Biochemist: The target is an HPt domain-containing protein from Zhongshania: MSQNNKHTPESIDAQLAELQKGYISKLSEKLQAIMVLWNTYTANKNDADELHKLYRAVHSVAGTSAMLNITEVHQICAEIELILLQMLNPEADEISDHTKLHQLFSQLQILRSNHDFKAMPINLNEHLS

The starting design is a 77-residue minibinder: QNILEELMGGKDEEEVFVKLMAIAYEEVGGDEEKLREIFEPYLFKANPNVPPEGLPPEVVEIAWEELKVLLAEYLAQ

The two are predicted to dock like this:
Amino acid sequence: MSQNNKHTPESIDAQLAELQKGYISKLSEKLQAIMVLWNTYTANKNDADELHKLYRAVHSVAGTSAMLNITEVHQICAEIELILLQMLNPEADEISDHTKLHQLFSQLQILRSNHDFKAMPINLNEHLS
Amino acid sequence: QNILEELMGGKDEEEVFVKLMAIAYEEVGGDEEKLREIFEPYLFKANPNVPPEGLPPEVVEIAWEELKVLLAEYLAQ
Repeated sequence: MSQNNKHTPESIDAQLAELQKGYISKLSEKLQAIMVLWNTYTANKNDADELHKLYRAVHSVAGTSAMLNITEVHQICAEIELILLQMLNPEADEISDHTKLHQLFSQLQILRSNHDFKAMPINLNEHLS
Repeated sequence: QNILEELMGGKDEEEVFVKLMAIAYEEVGGDEEKLREIFEPYLFKANPNVPPEGLPPEVVEIAWEELKVLLAEYLAQ
């Protein structure tokens, strides 16, 4: 009877869920730090160092949320990351992306305010096959 | 500070990567080559100053060796 096994080793699904929960517990603080970097960048227009700091912070959260299937955080951060990467490339065509960035950061702030950090189950089997 | 932390963008993110690898390590029965095939694309995500073909091979090997040390330390806990 499964109820009688107090010390049953955690399943892989349970270990993955615990890993997701651990990172999610830090996301509100990380997204707030990203918002501070965005505000600093807009206050210091064209500062390459501030843009690079913002990019690195967004890149870090986008990549980790992708690995952990924190879907909405990943989707919004990945869109922001793509625009920031274009802005860091001096040979890229200039585009009017500040309007889109303001929209995306507003969406991210709404996710943060609502603590809406849903994670879908991680499927390691697709990587193993 | 170190190559792996820089590639992941932070210490929390590095820690997530190592823990995810440890879980996968059990799935592959400790098969290091299979583990590397799964995780190498995630480990070496290019920054904006690196060409699309990825990191230099020597940087890849250093990062992988750092990962293996961290994984071994984590598994020994």

Where does it sit?

Structural biologist: All structures and binding outcomes here are computed, not measured. The binder's second helix lies along a nonpolar surface formed by the target's Ile12, Leu16, Leu19, Met67, Leu68 and Leu124. Binder Asp12 and Glu13 form salt bridges at the target's Lys26 and Lys30, while the third helix reaches target His127 and Leu128.

Biochemist: We begin with Gly9Asp + Glu27Trp + Val28Leu. Keep or toss, binding-wise?

Structural biologist: Either. Predicted binding is about the same. Asp9 forms a salt bridge with target Arg56, Trp27 lies against target Ile12, Leu124 and Asn125, and position 28 stays out of contact. The pose shifts without a net gain, so the starting design stays.

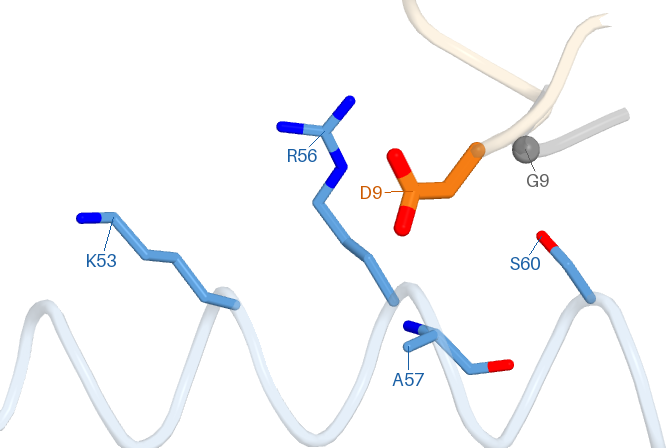
Gly9Asp near target Arg56 and Ser60, with the old side chain gray, the new one orange and target residues blue. These views use one predicted model apiece and draw its polar contacts as dashes; the description keeps to bonds found in a majority of the models.

Biochemist: Rank Glu13Tyr + Glu27Met + Lys45Leu against the starting design.

Structural biologist: The starting design is predicted to bind far more strongly. The variant has no reliable pose. Glu13 had paired with target Lys30 and hydrogen-bonded to target Tyr23 and Ser60. A bulky, neutral ring may suit that polar spot poorly, though the other mutations could contribute.

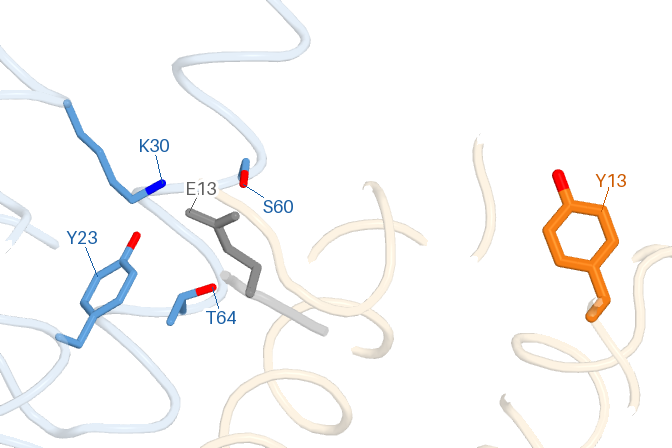
Glu13Tyr laid onto the earlier pose, with target Tyr23, Lys30, Ser60 and Thr64.

Biochemist: Is the effect of Glu6Tyr + Glu37Pro + Phe44Lys positive, negative or null?

Structural biologist: Strongly positive in the prediction, so this becomes the best design so far. Glu6 only grazed target Arg56, whereas Tyr6 rests against it and adds a backbone hydrogen bond. Aromatic rings often pair well with arginine. Positions 37 and 44 make no lasting contact but could influence the fold, so tyrosine cannot take sole credit.

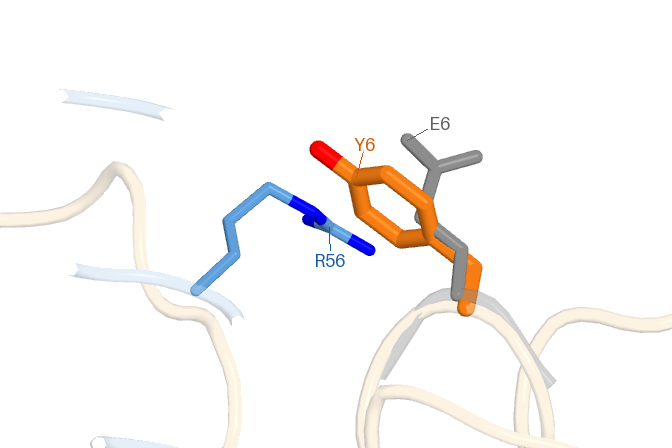
Glu6Tyr beside target Arg56.

Biochemist: Following Ala24Gly + Glu27Asp + Tyr42Lys, how does the binder compare?

Structural biologist: It is predicted to bind comparably to the best design so far, which stays. Gly24 loses alanine's contact with target Leu124, the shorter Asp27 only brushes target Ile12, and Lys42 takes over tyrosine's contact with target Met67. These side chains seem to have some latitude.

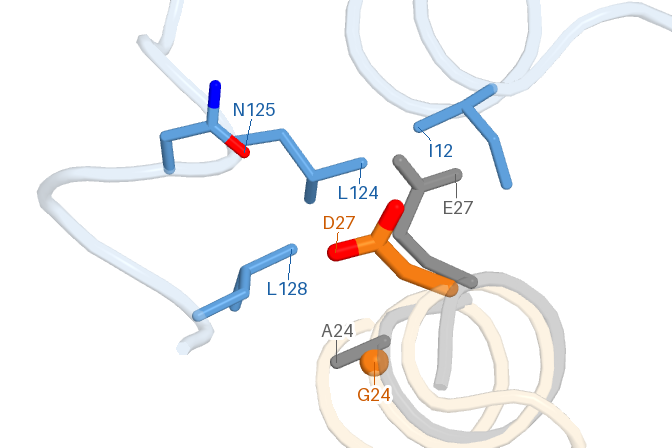
Glu27Asp and Ala24Gly near target Ile12, Leu124 and Asn125.

Biochemist: How would binding shift with Phe17Leu + Leu20Met + Pro48Gln?

Structural biologist: It is not expected to shift, and nothing is adopted. Leu17 meets target Met67 as phenylalanine did. Flexible Met20 keeps target Leu19 and also reaches target Met67 and Ile122, while Gln48 gives up a backbone hydrogen bond to target Tyr55. Gains and losses may cancel.

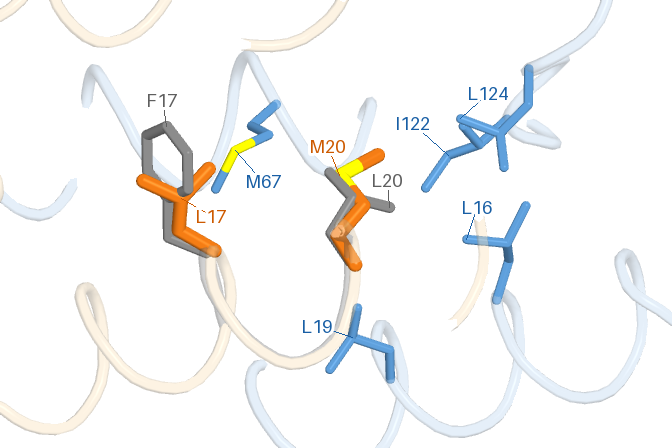
Leu20Met and Phe17Leu with target Leu19, Met67 and Ile122.

Biochemist: Asp12Glu: keep or toss?

Structural biologist: Keep. Predicted binding improves greatly, making this the best design so far. Both acids form salt bridges with target Lys26 and Lys30. Elsewhere, binder Ala46 gains target Gly63 and binder Asn49 gains target Leu82, while binder Glu13 loses target Tyr23 and Thr64. The longer side chain may let the binder settle differently while holding both lysines.

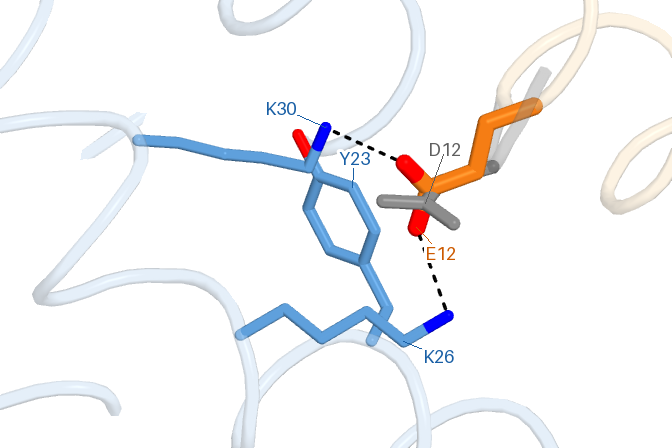
Asp12Glu with target Tyr23, Lys26 and Lys30.

Biochemist: Rank Phe17Leu alone against the best design so far.

Structural biologist: The best design so far is predicted to bind far more strongly. Leu17 still touches target Met67, but the binder's Val16, Tyr42 and Ala46 lose the target's Leu19, Leu124 and Gly63, respectively. The ring may support the surrounding packing. Leucine was tolerated earlier, with Met20, Gln48 and Asp12 in the binder, so its cost seems to depend on context.

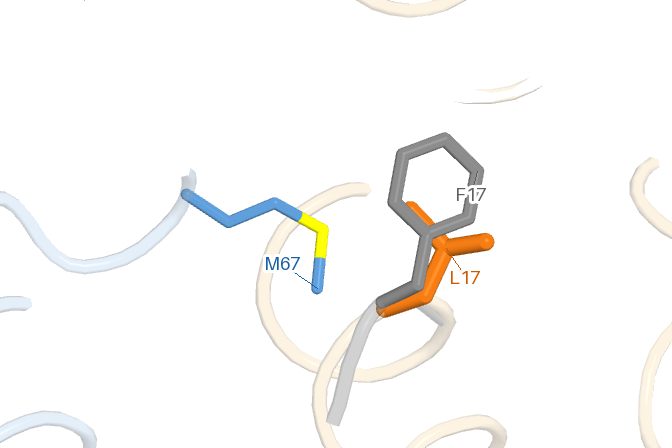
Phe17Leu beside target Met67.

Biochemist: What is the effect of Gly10Ser + Glu27Lys + Pro41Lys?

Structural biologist: Null in the prediction, so none is carried forward. Position 10 still only skims target Ser60, and Lys41 touches target His127 as proline did. Lys27 loses glutamate's hydrogen bond to target Asn125 but stays against target Ile12 and Leu124, which suggests that charge matters little there.

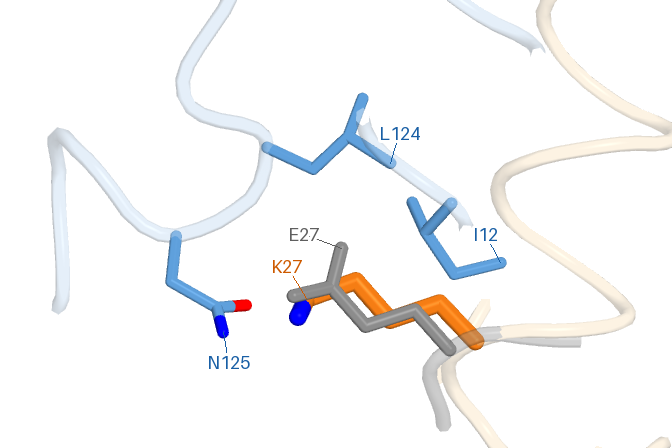
Glu27Lys with target Ile12, Leu124 and Asn125.

Biochemist: How does the binder compare following Val16Tyr + Pro37Val + Asn49Leu?

Structural biologist: It is predicted to bind far worse. Tyr16 trades valine's contact with target Thr64 for target Gly22 and Tyr23, and Val37 picks up target His127 and Leu128. Leu49 loses asparagine's hydrogen bond to the target's Ala78 backbone, along with its contacts with target Glu81 and Leu82. Losing that anchor may matter, but this round cannot separate the mutations.

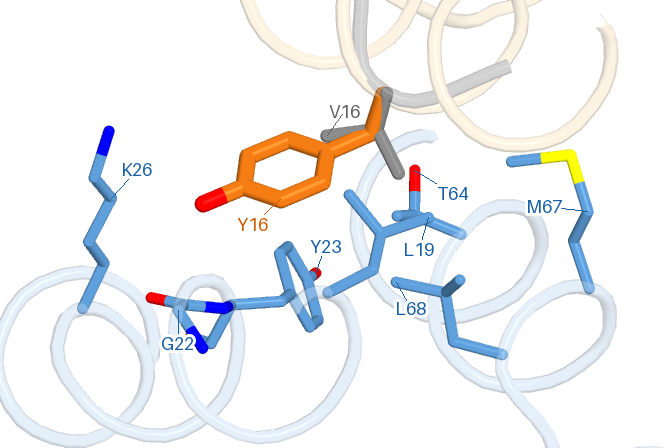
Val16Tyr among target Leu19, Gly22, Tyr23, Thr64 and Leu68.

Biochemist: How would binding shift with Glu13Arg + Val16Ala + Asn49Gln?

Structural biologist: It is expected to weaken sharply, and no dependable pose emerges. Arg13 puts a positive charge where glutamate paired with target Lys30. Ala16 offers less surface to target Leu19, Thr64 and Leu68, and Gln49 lengthens the side chain that bonded to target Ala78. Any of these could be responsible.

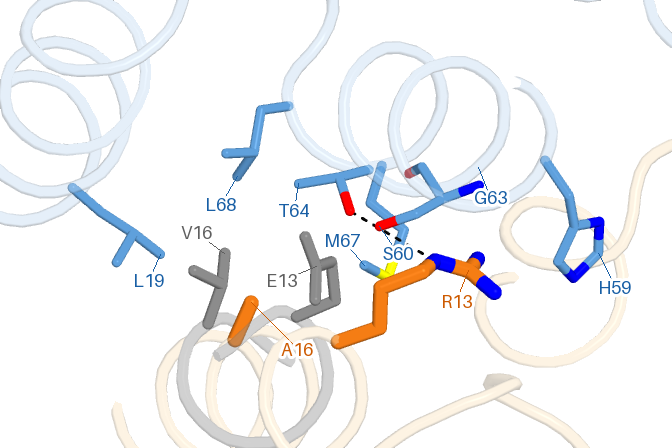
Glu13Arg and Val16Ala near target Leu19, Ser60, Thr64 and Leu68.

Biochemist: Val16Trp + Phe17Tyr + Glu27Leu: keep or toss?

Structural biologist: Either. Predicted binding is essentially unaffected, so the design stays as it is. Trp16 keeps target Leu19 and Thr64 and spreads to target Gly22, Tyr23 and Lys26, although binder Glu12 loses its bridge to that lysine. Bulk alone therefore seems unlikely to explain the Tyr16 variant. Tyr17 preserves a ring against target Met67, and Leu27 still covers target Ile12 and Leu124.

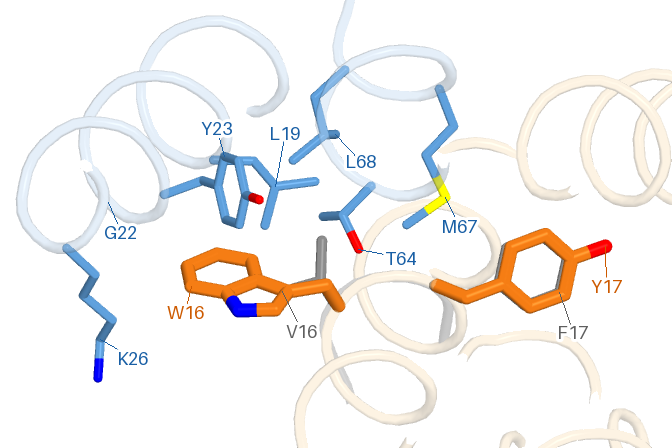
Val16Trp and Phe17Tyr with target Leu19, Tyr23, Lys26 and Met67.

Biochemist: Rank Tyr6Trp + Glu26Lys + Ala46Leu against the best design so far.

Structural biologist: The best design so far is predicted to bind more strongly. Trp6 keeps tyrosine's contacts with target Arg56. Lys26 in the binder loses glutamate's hydrogen bond to target Gln15 and draws away from target Ile12. Leu46 meets target Gly63 and Met67 as alanine did, perhaps with too little room. The lost bond or crowding could explain the drop.

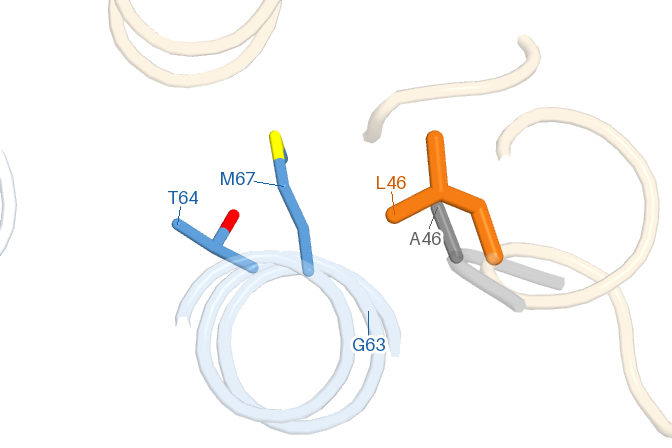
Ala46Leu with target Gly63, Thr64 and Met67.

Biochemist: Is the effect of Lys45Glu positive, negative or null?

Structural biologist: Strongly negative in the prediction. Lys45 hydrogen-bonded to target Asn69, whereas Glu45 only grazes target His59. The binder's Leu20, Tyr42 and Ala46 also lose the target's Met67, Leu124 and Gly63, respectively. The lysine may help seat the third helix, and contacts gained elsewhere apparently fail to compensate.

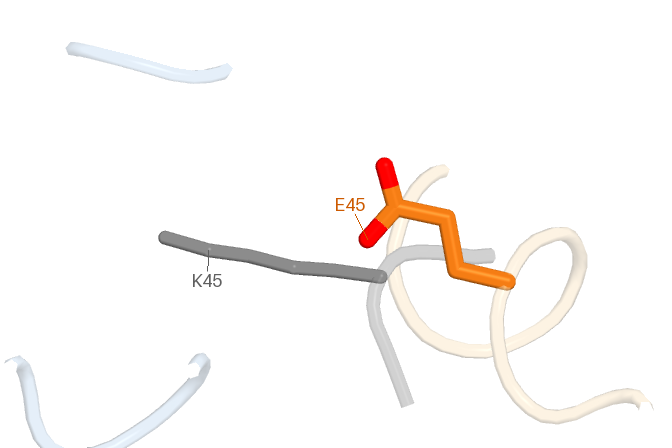
Lys45Glu, with the old binder laid onto the new pose and no target residue close enough to draw.

Biochemist: Following Pro41Ser, how does the binder compare?

Structural biologist: It is predicted to bind comparably, so proline stays. Serine keeps the contact with target His127 and adds a hydrogen bond to it, as does binder Tyr42. Such bonds may do little more than replace bonds to water.

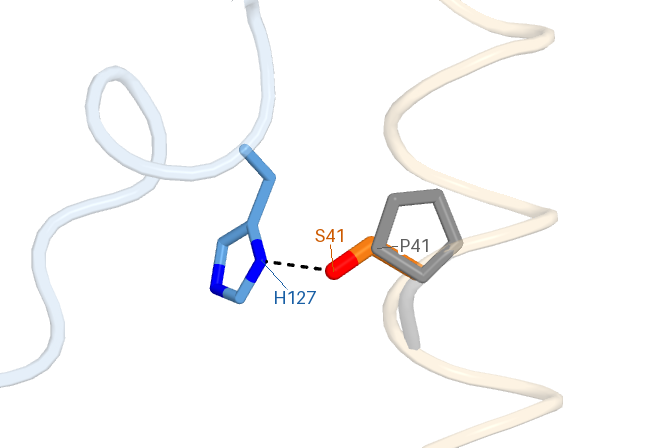
Pro41Ser beside target His127.

Biochemist: How would binding shift with Gly9Glu + Glu13Asp + Phe17Met?

Structural biologist: It is expected to weaken greatly. Glu9 bridges to target Arg56 but loses glycine's backbone bond to target Ser60. The pose moves, and binder Tyr6 leaves that arginine. The shorter Asp13 bonds to target Ser60 and Thr64 but gives up target Lys30, and Met17 meets target Met67 without a ring. Each is a plausible contributor.

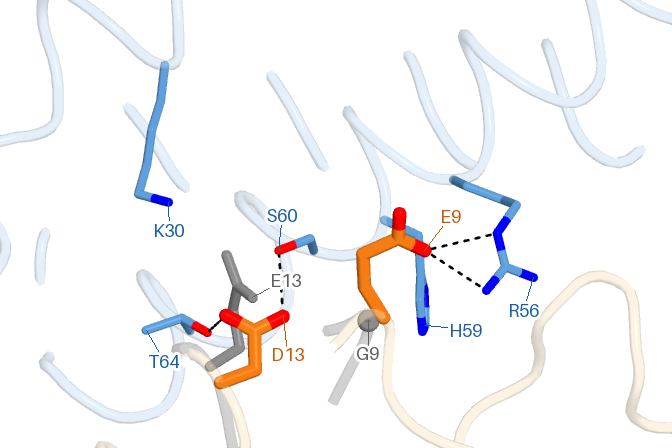
Glu13Asp and Gly9Glu with target Lys30, Arg56, Ser60 and Thr64.

Biochemist: Glu12Asp + Glu27Lys + Pro41His: keep or toss?

Structural biologist: Either. Predicted binding is about the same, so none is adopted. Asp12 holds target Lys26 and Lys30, Lys27 retains glutamate's contacts with target Ile12, Leu124 and Asn125, and His41 adds a hydrogen bond to target His127. Undoing Asp12Glu costs nothing evident in this company, and the contacts do not explain why.

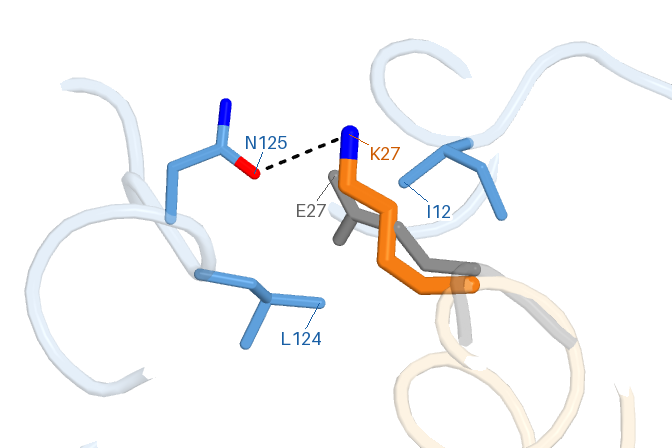
Glu27Lys beside target Ile12, Leu124 and Asn125.

Biochemist: Which design is best overall?

Structural biologist: The one carrying Glu6Tyr + Asp12Glu + Glu37Pro + Phe44Lys. It has a confidently modelled interface and is predicted to bind far better than the start: QNILEYLMGGKEEEEVFVKLMAIAYEEVGGDEEKLRPIFEPYLKKANPNVPPEGLPPEVVEIAWEELKVLLAEYLAQ

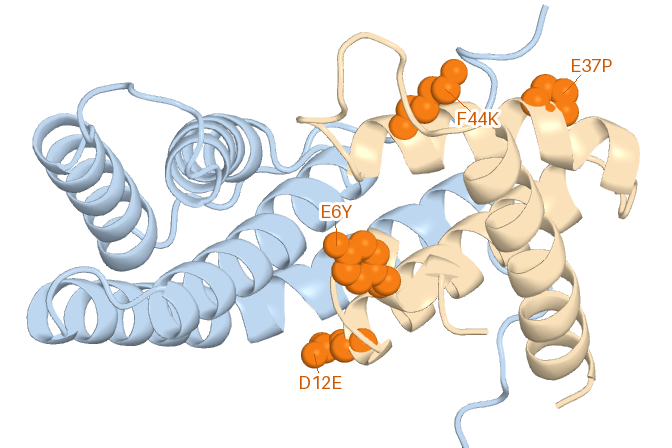
The final complex, with the target pale blue, the binder pale orange and side chains that differ from the start as orange spheres.

Biochemist: What does this target want from a binder?

Structural biologist: The predictions favor acids at binder positions 12 and 13, facing target Lys26 and Lys30. Glutamate at 12 gave a large gain alone, although aspartate can match it in another context. Every variant replacing Glu13 fared far worse, always with other mutations present.

They also favor an aromatic ring at binder position 17 against target Met67, and lysine at 45 toward target Asn69. Nonpolar side chains at 16, 20 and 23 cover the surface around target Leu19. Less directly supported are the binder's Tyr6 against target Arg56, Glu26 toward target Gln15, a small residue at 46 over target Gly63, and Asn49 at the target's Ala78 backbone.

Binder positions 27 and 41 accept varied chemistry with no predicted gain. The predictions argue against an acid at 45, removing the ring at 17 on its own, or disturbing Glu13 and Asn49.